Substitutions in a nanobody against an Aquitalea cytochrome c

Target, cytochrome c from Aquitalea sp. LB_tupeE: MFFILNNAFASGYEANSSDRVSKLTHLVKEDCAACHGGLLKGGLGPALEKESLVMKSDDYLVKIILNGSPGTPMPPWSQFLTEDDAKWIVKWLRHH

Starting nanobody: DVQLVESGGGVVQPGGSLRLSCVASGYGVKIDSAGWYRQAPGKEREKVAHILYNGNTFYADSAKGRFTISRDESKNTVYLQMNSLRPEDTAAYYCRAMNYRNLDEYWGQGTLVTVSS

In silico complex, binder last:
């Protein structure tokens, strides 16, 4: 009788398909940029550059995307985006 | 197979007005957001106006106060009312729409607006 080590490599960093990732990038560049500026340097909404996001946690940013920011023009996106989608958007924003 | 068809472009004098229309057609068509973009010869495409799923609207600085985006969901149509037109508004104008269910993006073929005296 032999024992096999079962290592579950839980990889949460790539939860979306390649096609969905491309479409999410388009959503950010076109629809999110409508309010946050075409280079994400700010407009009606705040800038989404690395420097503007460094002090905010990933969990906070994911919640803002999914739930919106009540009393502001930032609408909730949870009826269209999953938590994994929002996590990917936050990751993208921090590296672009 | 969603199709967007723009209309309403033409030649106008400075200070004139045009109303662009973008009609979406196709089985199961749903427009969650829409925008108007323009591209002048030799320039990059730029966003002019945008309307989100909740009805919120946004405008480029060059369009604020002169252009109004609106939508009639019963007709699957998006409009751009352009007032006080200037020669620098001369461009091909493109409608963009997005279905958020599958994140599919659709573009029209464009309609030409020429503003010259």

The site comprised a helical stretch of the target, including Lys23, Leu27, Glu30, Asp31 and Ala34, and neighbouring loops bearing Leu44, Pro73, Pro75, Trp77 and Phe80. The nanobody's CDR3 lay along the helix, while CDR2 reached toward the loops. Residues are numbered sequentially along each chain, not by an antibody scheme. All structures and outcomes here were computed, and no affinity was measured. Each mutant was built on the current lead, initially the starting nanobody, and compared with it.

Leu52Pro, in CDR2, was predicted to bind more weakly and was dropped. Leucine had only grazed the target's Asp31 and Trp77, yet the mutant had no reliable pose. Proline may have distorted the backbone supporting CDR2.

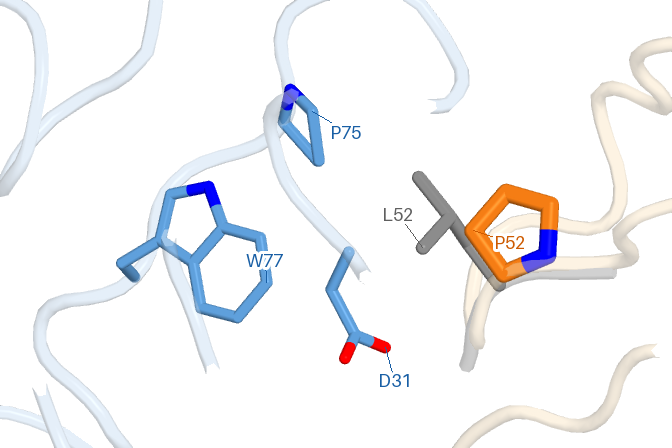
Leu52Pro near target Asp31, Pro75 and Trp77, with the old side chain gray, the new one orange and target residues blue. Here and below, any dashes link polar atoms that lie close in one sampled model; the text follows the consensus of the predictions, so the two can differ.

His50Phe, in CDR2, increased predicted affinity and became the current lead. Both rings packed against the target's Asp31 and Ala34, but the nonpolar phenyl ring may have suited the alanine better. Elsewhere, binder Asp32 gained contact with target Phe80 and binder Leu52 with target Trp77, while binder Met98 left target Leu27.

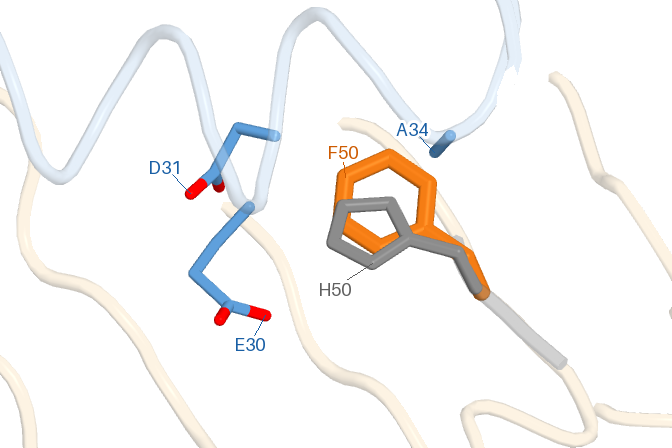
His50Phe beside target Glu30, Asp31 and Ala34.

Tyr53Lys with Leu103Phe was predicted to bind much more weakly and was discarded. In CDR2, Tyr53 had packed against the target's Pro75 and Phe80 and hydrogen-bonded to its Pro76 backbone. In CDR3, Leu103 had nestled among target Arg20, Lys23, Leu24 and Leu27. No dependable pose emerged; a charge on the nonpolar patch or a bulkier ring against the helix could have been responsible.

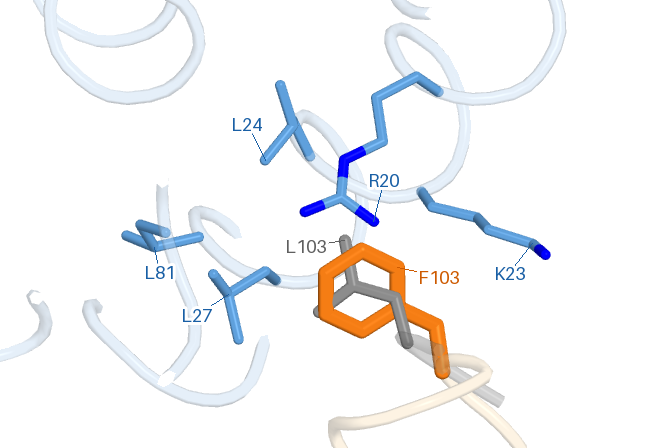
Leu103Phe among target Arg20, Lys23, Leu24, Leu27 and Leu81.

Phe50Gln, Asn54Tyr and Phe58Ile, all in CDR2, together decreased predicted affinity and were not kept. Gln50 traded packing for a hydrogen bond to target Asp31, and Ile58 retained target Ala34 and Cys35 but lost Leu44. Tyr54 added packing on the target's Pro75 and Pro76 and a bond to the Pro76 backbone, while binder Leu52 lost its packing on that loop. The new hydrogen bonds apparently did not offset the lost nonpolar contact.

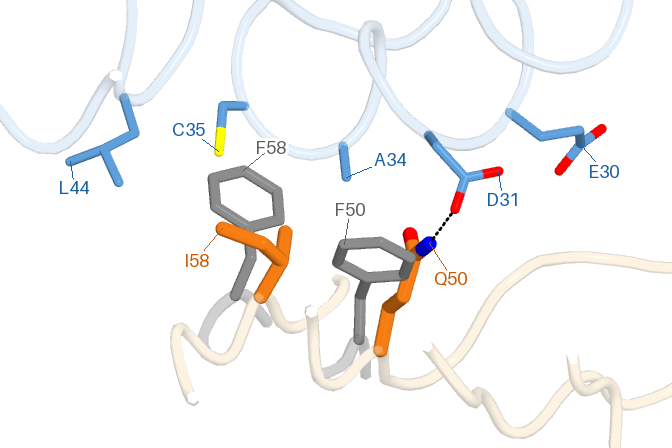
Phe58Ile and Phe50Gln with target Glu30, Asp31, Ala34, Cys35 and Leu44.

Phe50Ser, Arg101Trp and Asp104Ala were predicted to impair binding severely, so the lead stood. The mutant removed the ring at 50 and the salt bridge from CDR3's Asp104 to target Lys23, and put a large indole where Arg101 had just brushed target Phe80. Without a trustworthy pose, these effects could not be separated.

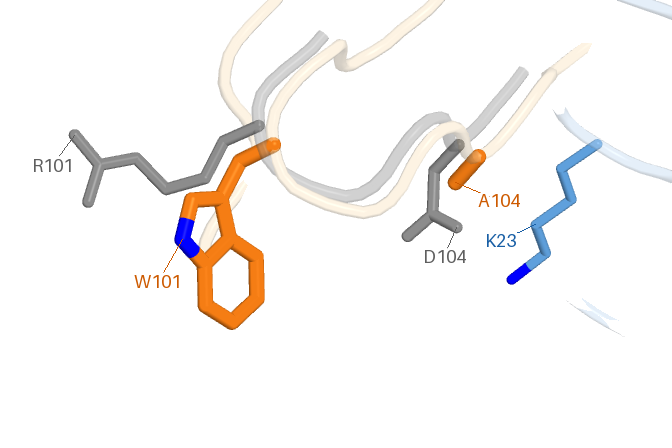
Arg101Trp and Asp104Ala with target Lys23.

Phe50Asn, Tyr100Pro and Asp104Pro lowered predicted affinity sharply and were set aside. Tyr100, in CDR3, had packed against the target's Leu27, Asp31, Trp77 and Phe80 and hydrogen-bonded to Asp31, bridging helix and loop. That ring, the ring at 50 and the salt bridge all went at once, and two prolines may also have reshaped CDR3. The mutant could not be placed with confidence.

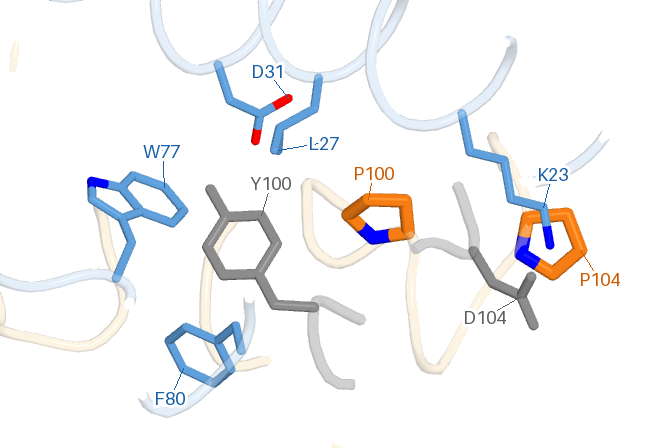
Tyr100Pro and Asp104Pro, laid onto the earlier design's pose, with target Lys23, Leu27, Asp31, Trp77 and Phe80.

Asp32Ser, Asn102Asp and Glu105Tyr gave a mutant predicted to bind far more weakly, which was also dropped. Asp32, in CDR1, had rested on target Phe80. In CDR3, the Asn102 backbone had bonded to target Lys23, and Glu105 had packed against and hydrogen-bonded to target His26. Tyrosine may have fitted poorly beside that histidine, but no credible pose was available to show it.

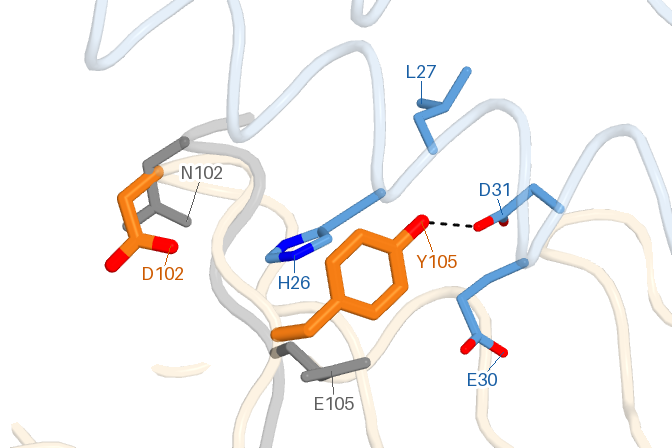
Glu105Tyr and Asn102Asp with target His26, Leu27, Glu30 and Asp31.

Phe58Tyr left predicted affinity about the same, and the lead was retained. Phenylalanine had covered the target's Ala34, Cys35 and Leu44, whereas tyrosine packed only on Ala34. The wider coverage therefore seemed dispensable.

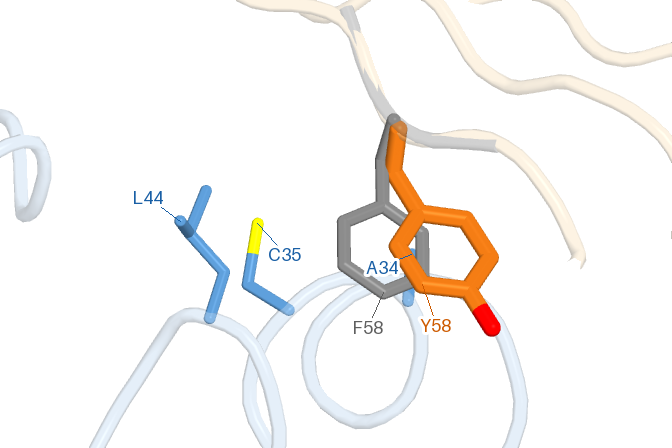
Phe58Tyr beside target Ala34, Cys35 and Leu44.

Asp32Asn, Phe50His and Glu105Gln were predicted to impair binding and were not adopted. Gln105 preserved the contacts with target His26, while Asn32 only skimmed target Phe80. His50 kept its packing and added a hydrogen bond to target Asp31, but binder Leu52 came away from target Pro75 and Trp77. The result agreed with the earlier preference for phenylalanine at 50, though the other substitutions may have contributed.

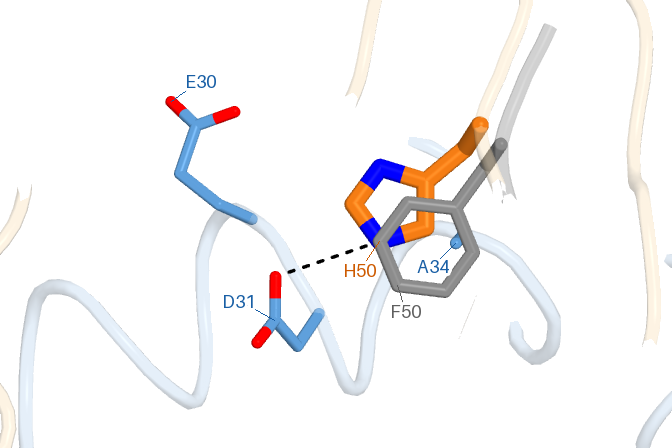
Phe50His beside target Glu30, Asp31 and Ala34.

Arg101Lys made little difference to predicted binding, and arginine stayed. Both side chains were positively charged and lay at the fringe of target Phe80, so there was probably little to gain or lose.

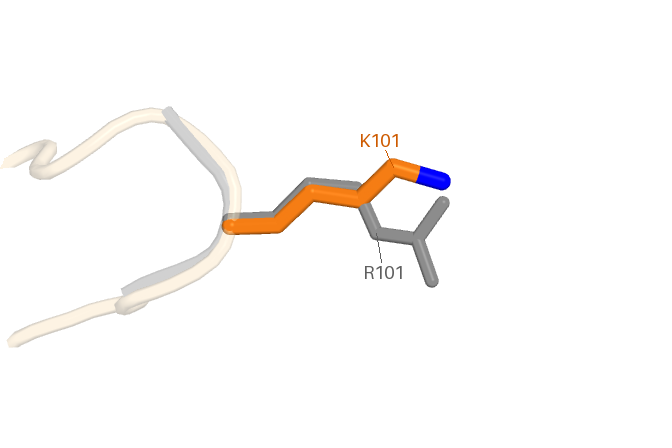
Arg101Lys, with no target residue close enough to be drawn.

With Asp32Ser, Phe50His and Tyr53Phe, predicted affinity decreased and the lead was unchanged. Phe53 packed against the target's Pro75, Trp77 and Phe80 but had no hydroxyl to bond to its Pro76 backbone. Ser32 made only marginal contact with target Phe80, His50 packed as phenylalanine had, and binder Leu103 lost target Leu27. The return to histidine and the missing hydroxyl were both plausible causes.

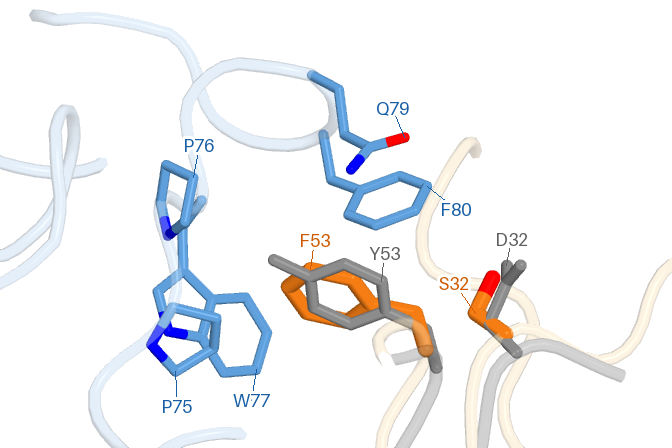
Tyr53Phe and Asp32Ser with target Pro75, Pro76, Trp77, Gln79 and Phe80.

Asn56Ala with Phe58Tyr was predicted to bind about as tightly as the current lead and did not replace it. Position 56, in CDR2, stayed at the edge of target Pro73, and Tyr58 scarcely reached target Ala34. Binder Asn54 gained a hydrogen bond to the target's Pro73 backbone and packing on Pro75, perhaps compensating.

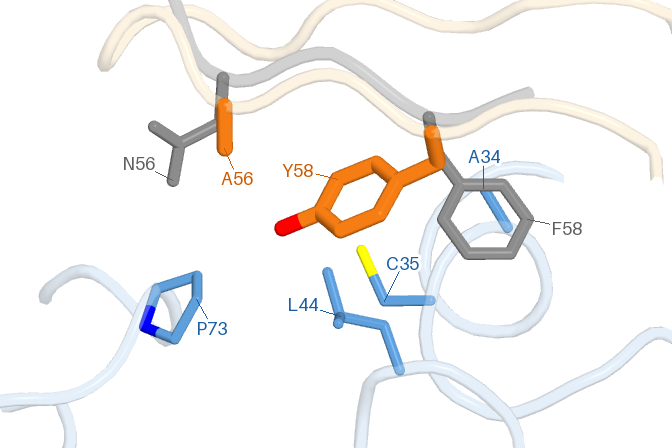
Phe58Tyr and Asn56Ala with target Ala34, Cys35, Leu44 and Pro73.

Ile31Thr, Phe58Val and Asp104Glu were predicted to improve binding, and all three were carried forward. Binder position 31, in CDR1, had no steady target contact before or after. Val58 held target Ala34 and Cys35 without reaching Leu44, and the longer Glu104 maintained the salt bridge to target Lys23, although the Asn102 backbone bond to that lysine disappeared. The contacts did not explain the gain, and no single substitution could be credited.

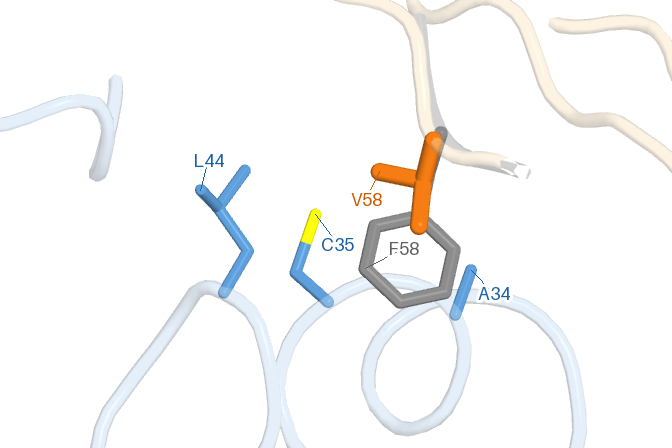
Phe58Val beside target Ala34, Cys35 and Leu44.

Asp32Thr with Ser33Ala, both in CDR1, left predicted affinity essentially unchanged and was not kept. Thr32 lost contact with target Phe80, and Ala33 gave up serine's hydrogen bond to target Asp31. New packing may have balanced this: binder Thr31 met target Phe80, binder Tyr53 met target Trp77, and binder Met98 met target Asp31.

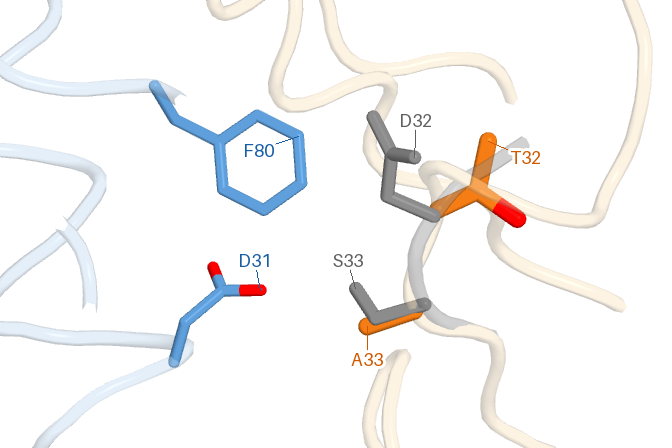
Ser33Ala and Asp32Thr with target Asp31 and Phe80.

Phe50Trp was predicted to bind more weakly, so phenylalanine remained. Despite its size, tryptophan made only glancing contact with target Asp31 and Ala34. Binder Lys47 gained packing on that alanine, but binder Ser33 lost its hydrogen bond and Leu52 lost target Pro75 and Trp77. The indole was probably too large to seat without disturbing its neighbours.

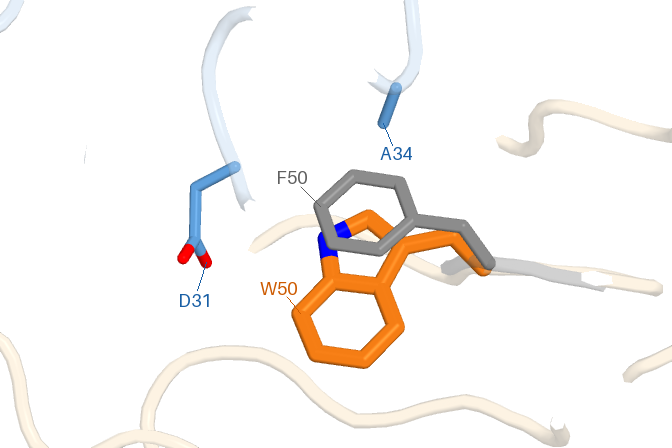
Phe50Trp beside target Asp31 and Ala34.

Asp32Ser with Asn56Ile was predicted to bind more tightly and became the lead. In the preceding lead, Asn56 had hydrogen-bonded to the backbone of target Pro73; isoleucine instead packed against this proline, a reasonable match between nonpolar groups. Ser32 made no steady contact, while binder Thr31 took over at target Phe80 and binder Met98 packed on target Asp31. Asp32Ser had also appeared in two mutants predicted to bind more weakly, but neither substitution was tested alone.

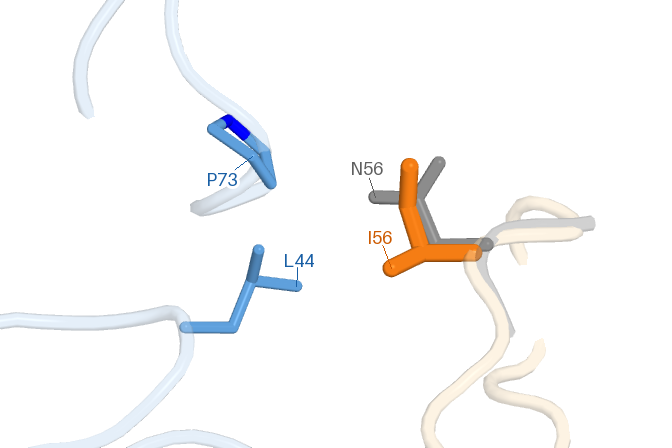
Asn56Ile with target Leu44 and Pro73.

This mutant was the best overall, carrying Ile31Thr, Asp32Ser, His50Phe, Asn56Ile, Phe58Val and Asp104Glu. It was predicted to bind much more tightly than the starting nanobody, with moderate confidence in the modelled interface.

Final nanobody: DVQLVESGGGVVQPGGSLRLSCVASGYGVKTSSAGWYRQAPGKEREKVAFILYNGITVYADSAKGRFTISRDESKNTVYLQMNSLRPEDTAAYYCRAMNYRNLEEYWGQGTLVTVSS

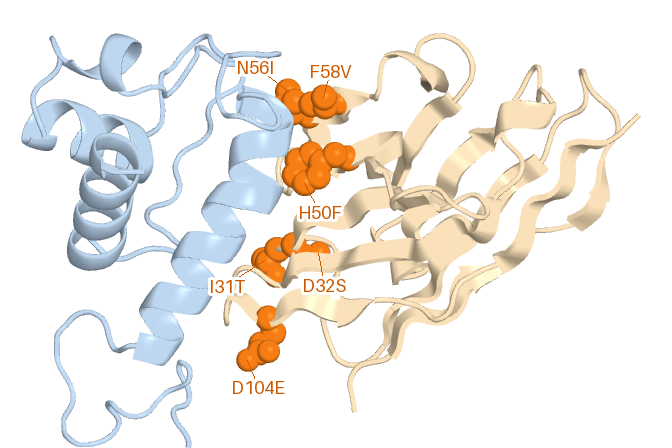
The final complex, with the target pale blue, the binder pale orange and side chains that differ from the start as orange spheres.

The predictions favored a medium-sized nonpolar ring at binder position 50, over target Asp31 and Ala34. This was the best-supported preference, since phenylalanine beat both histidine and tryptophan in direct comparisons. The target's proline-rich loop and nearby aromatics were matched by binder Leu52, Tyr53 and Ile56, with Tyr100 spanning loop and helix and Leu103 covering the helical leucines. Position 58 tolerated valine as well as aromatic rings, and 101 accepted either arginine or lysine.

The favored design also supplied polar partners along the helix: binder Arg96, Ser33 and Tyr100 for target Asp31, framework Tyr37 and Lys47 for target Glu30, an acid at 104 for target Lys23, and Glu105 for target His26. None was tested in isolation, and the Ser33 bond appeared replaceable. The predictions argued against proline at 52 and against trading the phenyl ring at 50 for a larger or more polar group. Less certainly, because these came in combinations, they disfavored lysine at 53, prolines in CDR3, bulky replacements at 103 or 105, and loss of the acid at 104.